Side-chain changes in a minibinder against a YopX domain protein

The target was a YopX protein domain-containing protein, and the sequence used may represent just one domain of it. Its binding site consisted of an exposed β-strand, neighbouring strands and a set of flanking loops.

Target sequence: MQVKDIHSTSETPWEFSVRQRIGDYIIEYRELIEFSQGSPLIGSLYINNEKIGKEELFGGPYLLKKNYLYIPKYVRKLWMSGFILCKIDLRTGQMENIGTIKSLIYLGCKDER

Starting binder, 66 residues: QSLNSENMEFIVFLAVNMEGEFEPSVLAGDYDEEEAEEFVEEIKRILRREMRKHGERRRLLRKLDQ

All structures and binding outcomes described here were predicted by computation rather than measured.

In the starting complex, the binder's first strand formed backbone hydrogen bonds along the target from Ser103 to Lys110. Its first helix lay across target Tyr106 and reached the loop bearing Trp14. Each variant was made from the running best, initially this design, and compared with it.

The first variant combined A28W, E35Q, H54V and L60T, and in the prediction it looked like a step backward. Binder Ala28 had rested against target Lys65, Glu35 had formed a salt bridge with target Lys110, and His54 had lain against target Trp14. No reliable complex emerged, so the loss could not be traced to any one mutation.

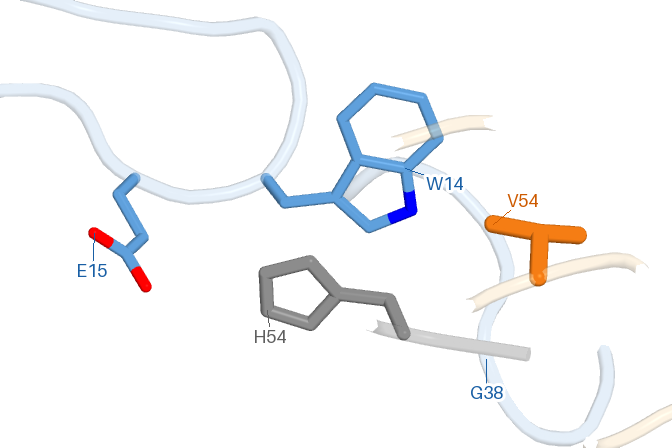
H54V is overlaid on the earlier pose near target Trp14, Glu15 and Gly38, with the old side chain gray, the new one orange and target residues blue. These views use one predicted model apiece and draw its polar contacts as dashes; some don't hold up in repeat predictions, and the text doesn't count them.

The binder with K63G was predicted to be comparable to the running best. This second-helix position made no lasting contact with the target as either lysine or glycine, which probably explains its tolerance.

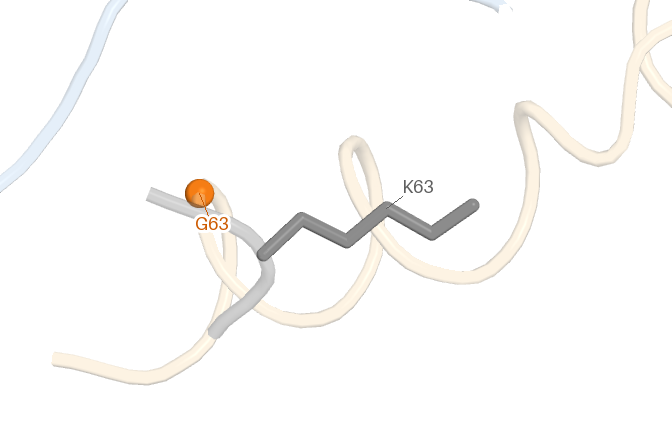
K63G is shown with the old binder overlaid on the new pose and no target residue close enough to draw.

Introducing L3V, E6R, I46Q and L61V brought a decline in predicted binding. Of the original residues, only Ile46 in the first helix had reached the target, grazing Thr12. The variant could not be placed with confidence, and those sparse contacts did not explain why.

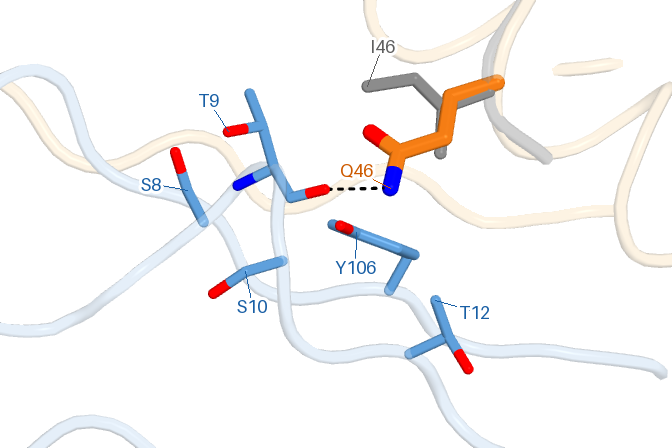
I46Q is shown with target Ser8, Thr9, Ser10, Thr12 and Tyr106.

The variant with E9R, F39M, L60T and L64Y looked like a wash in the model. Binder Arg9 kept the backbone hydrogen bond to target Lys110 and added contact with Asp111. In the first helix, Met39 still touched target Cys109 but exchanged Thr9 and Gly108 for Ile6 and Lys110. The mutations may have been individually neutral or may have offset one another.

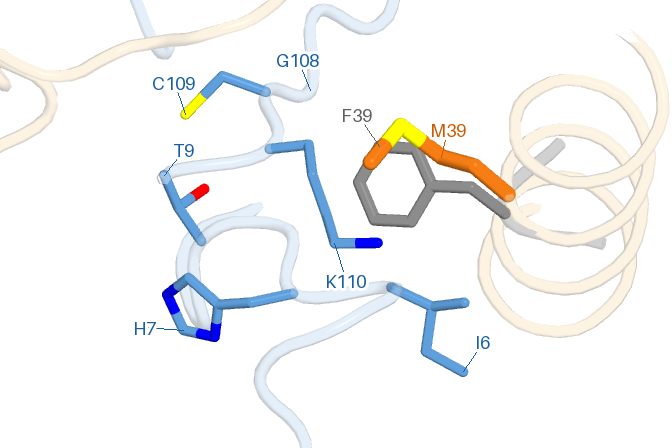
F39M is shown with target Ile6, His7, Thr9, Gly108, Cys109 and Lys110.

With Q1R, the binder roughly matched the running best in predicted binding. Neither residue engaged the target steadily from the binder's N-terminus. A salt bridge appeared elsewhere, between binder Glu9 and target Arg113, without evident benefit.

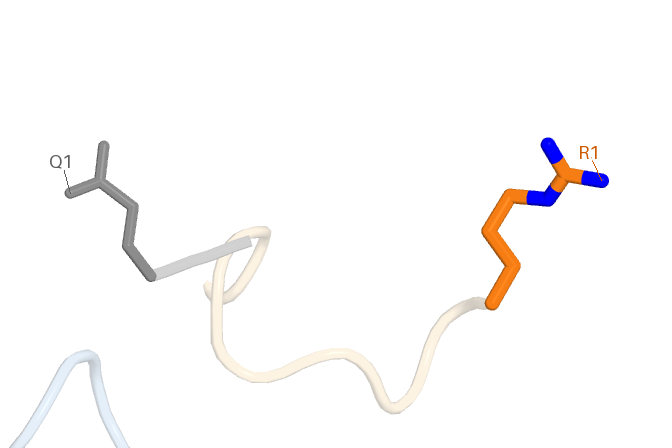
Q1R is shown with the old binder overlaid on the new pose and no target residue within drawing range.

Introducing N17D, H54Y, L61M and L64Q lowered predicted binding and left no dependable pose. Binder Asn17 had brushed target Ser103 and His54 had contacted target Trp14, while neither leucine had a steady partner on the target. Both variants that replaced His54 thus fared worse, although neither isolated its effect.

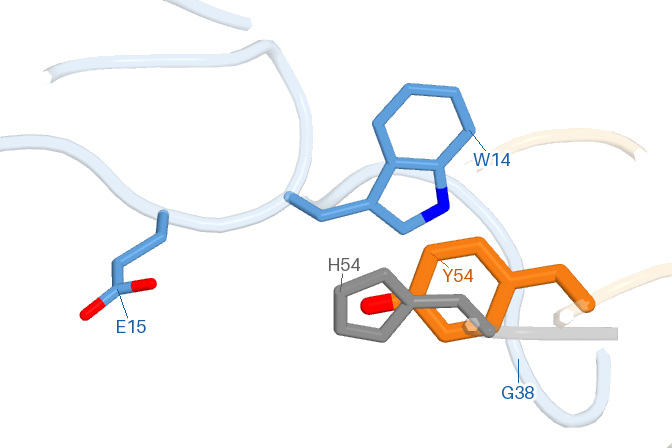
H54Y is shown with target Trp14, Glu15 and Gly38.

The A15V mutant looked like a setback in the prediction. In the first strand, valine retained alanine's contact with target Lys102 and also reached Ile105, but binder Phe13 lost its own contact with Ile105, and binder Ala28 parted from target Lys65. The branched side chain may have crowded the interface, gaining contact at the expense of other residues.

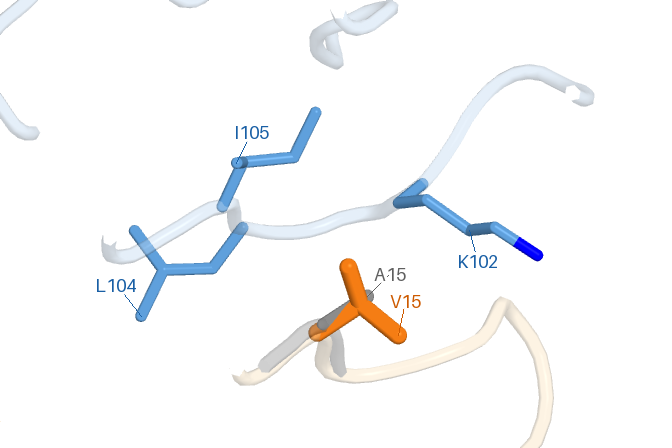
A15V is shown with target Lys102, Leu104 and Ile105.

The binder with F10E was predicted to be weaker than the running best. Phe10, in the first strand, had both hydrogen-bonded to the backbone of target Lys110 and leaned against that residue, whereas the mutant gave no trustworthy complex. Glutamate might seem a natural partner for lysine, but an aromatic ring can cover lysine's hydrocarbon stem, and phenylalanine generally suits a strand better.

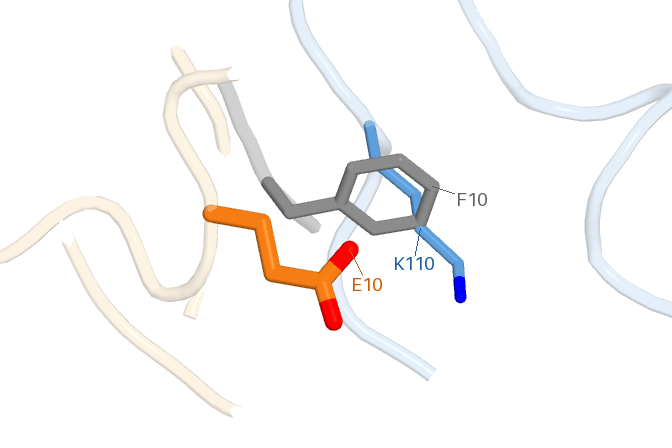
F10E is shown beside target Lys110.

Introducing D65E produced no clear shift in computed binding. The mutation preserved the charge at a second-helix position with no persistent target contact. A few contacts lapsed elsewhere, including that of binder Phe39 with target Gly108, at no apparent cost.

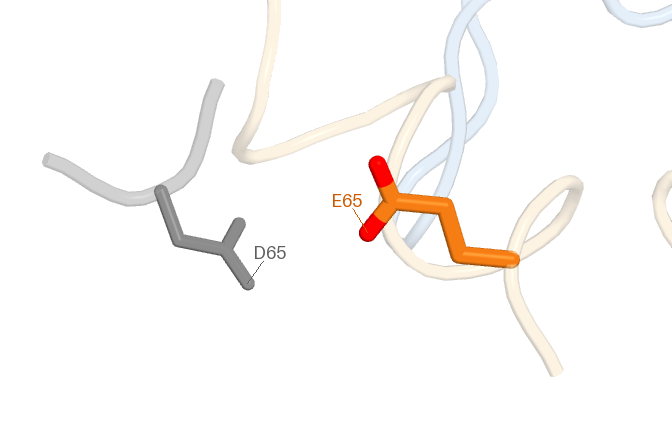
D65E is shown with the old binder overlaid on the new pose and no target residue near enough to include.

The L47Y mutant looked like a step backward in the model. From the first helix, Leu47 had nestled against target Leu104 and Tyr106. Tyrosine gave no reliable pose, perhaps because its long ring and polar hydroxyl fitted that hydrophobic patch poorly. The starting design remained the running best.

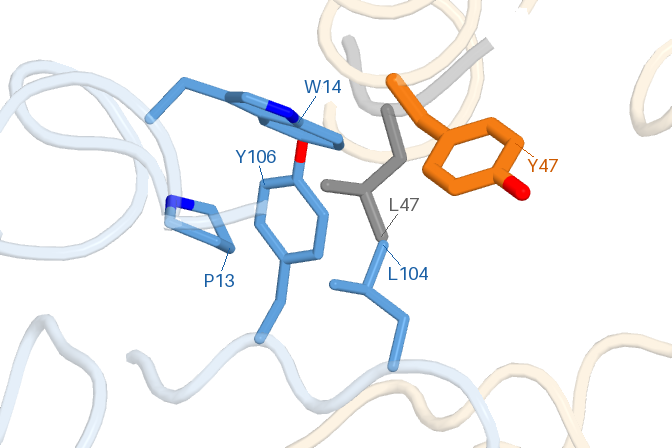
L47Y is shown with target Pro13, Trp14, Leu104 and Tyr106.

The binder with R57G was predicted to be far stronger than the running best, and replaced it. Arg57, in the second helix, had made no steady target contact, and glycine only skimmed target Trp14 and Gly38. However, the adjacent binder Glu56 gained a backbone hydrogen bond with target Gln37. Binder Leu3 and Met18 also reached target Gln20 and Ile101, respectively, while binder Glu9 lost contact with target Glu112. Glycine's small size and backbone freedom may have let this part of the binder settle against the target loop.

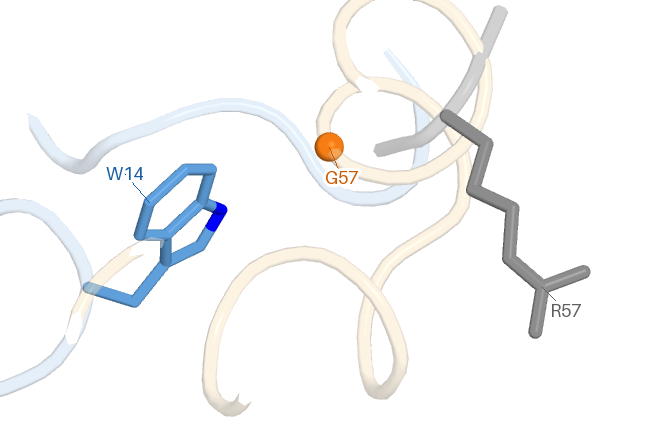
R57G is shown beside target Trp14.

Introducing L47K into this new background caused a steep decline in predicted binding. Leucine had lain against target Tyr106, and with lysine the binder could not be placed reliably. Burying a charge is costly, and together with the tyrosine result this suggested a need for a nonpolar side chain of moderate size.

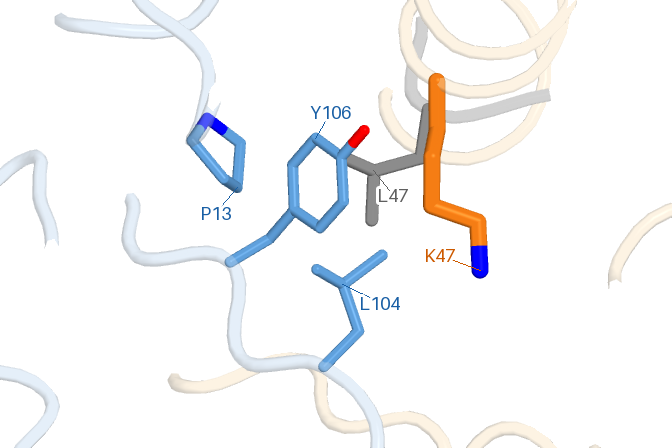
L47K is shown with target Pro13, Leu104 and Tyr106.

The E9K mutant looked like an improvement in the prediction and was carried forward. Lys9 preserved the first strand's backbone bond to target Lys110 and added packing against Lys110 and Glu112. Binder Leu60 also met target Leu104, although binder Leu3 and Ser5 lost contacts. A positive charge plausibly suited the acidic target residues Asp111 and Glu112. Arginine here had brought no net gain, but its companion mutations could have masked one.

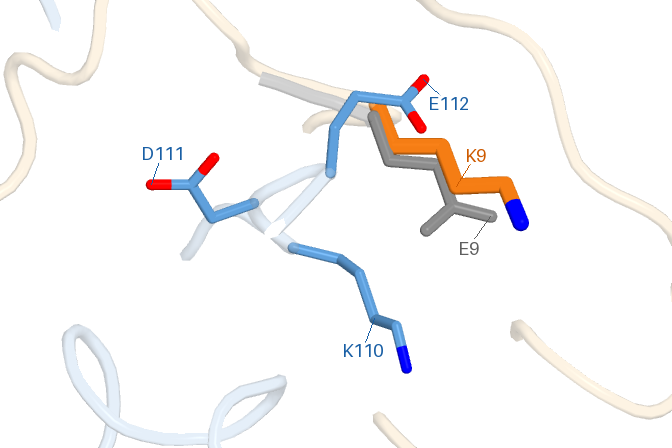
E9K is shown with target Lys110, Asp111 and Glu112.

With I43L, the binder was computed to be stronger than the running best, and this mutation was also kept. Leucine maintained the contact with target Tyr106 and extended to Gly108. Binder Leu14 and Ile46 joined the packing around Tyr106, and binder Leu47 reached target Pro13. Moving the branch point away from the backbone may have seated the first helix more snugly without adding bulk.

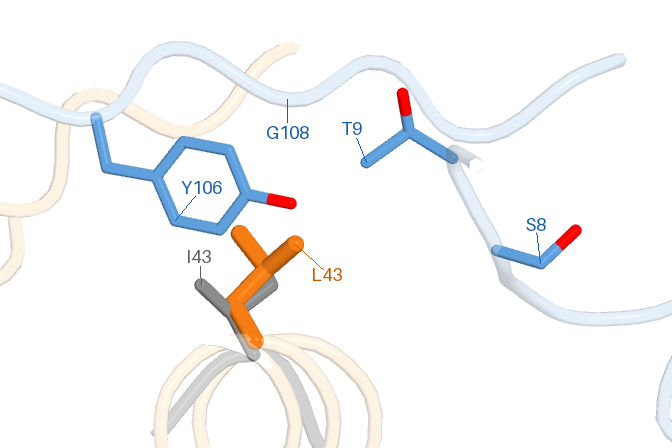
I43L is shown with target Ser8, Thr9, Tyr106 and Gly108.

Introducing L3M, N4D, N7Y and F13A improved predicted binding, and all four were retained. In the binder's N-terminal loop, where Leu3 had only grazed the target, Met3 settled against target Ile22 and Leu63. Asp4 lightly touched the same isoleucine, and Tyr7 kept asparagine's backbone bond to target Glu112. Ala13 gave up most of phenylalanine's contact with target Leu85 and Leu107, while binder Ile11 gained target Tyr70 and Cys109. Binder Leu14 and Glu56 lost their recently acquired contacts. The new hydrophobic packing may have outweighed these losses, but no single mutation could be credited.

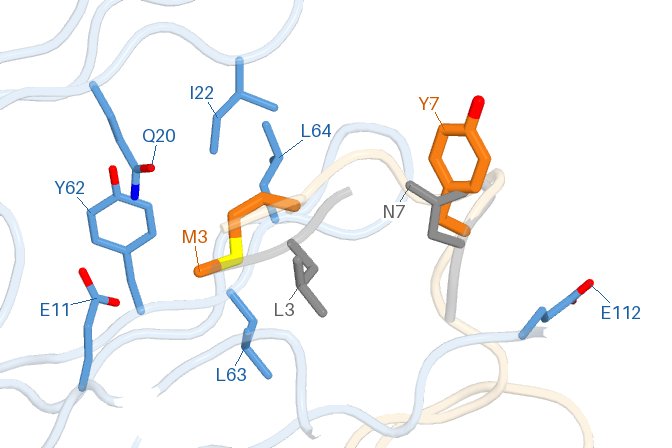
L3M and N7Y are shown with target residues including Gln20, Ile22, Leu63 and Glu112.

The variant with V16R, L27E, L43F and G57K looked like a large step backward in the model, with no credible complex. Charges replaced binder Val16, which had lain against target Leu104, and second-strand Leu27, which had contacted target Tyr70 and Leu85. Phenylalanine added bulk beside target Tyr106, and lysine restored a long side chain at binder position 57. Any of these could have contributed.

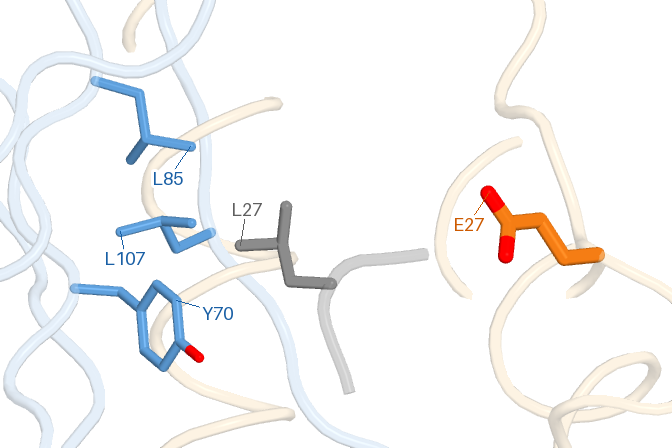
L27E is overlaid on the earlier pose near target Tyr70, Leu85 and Leu107.

The best design overall therefore carried L3M, N4D, N7Y, E9K, F13A, I43L and R57G. Its interface was modelled with confidence, and its predicted binding was far better than that of the starting design.

Final sequence: QSMDSEYMKFIVALAVNMEGEFEPSVLAGDYDEEEAEEFVEELKRILRREMRKHGEGRRLLRKLDQ

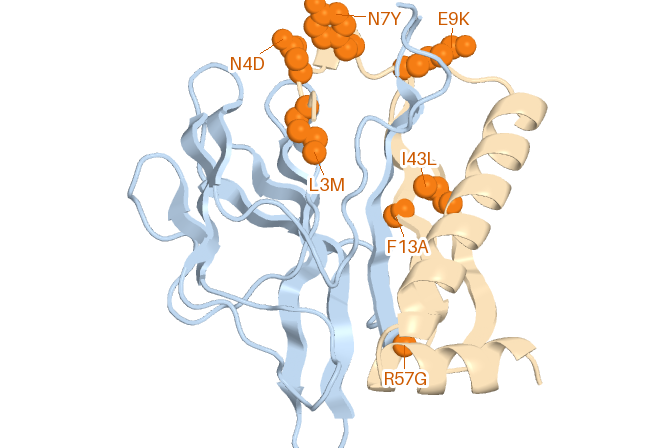
The final complex is shown with the target pale blue, the binder pale orange and side chains that differ from the start as orange spheres.

For this target, the predictions favored a binder strand, spanning positions 9 to 16, that paired with the target backbone from Ser103 to Lys110. Along it, they preferred lysine at 9 near the target's acidic residues, phenylalanine over glutamate at 10, and alanine over valine at 15. In the first helix, they favored leucines at 43 and 47 over the patch around target Tyr106, and in the second, glycine at 57 beside the target's loops. Nonpolar binder residues at 3, 11, 16 and 27 supplied further packing, although their separate contributions were not established.

The predictions disfavored a charge or a large polar ring at binder position 47, an acid at 10 and added bulk at 15. Combined mutations gave more tentative grounds for keeping His54 and avoiding charges at 16 and 27. Binder positions 1, 63 and 65, which lacked steady target contacts, tolerated the substitutions tried but offered no predicted gain.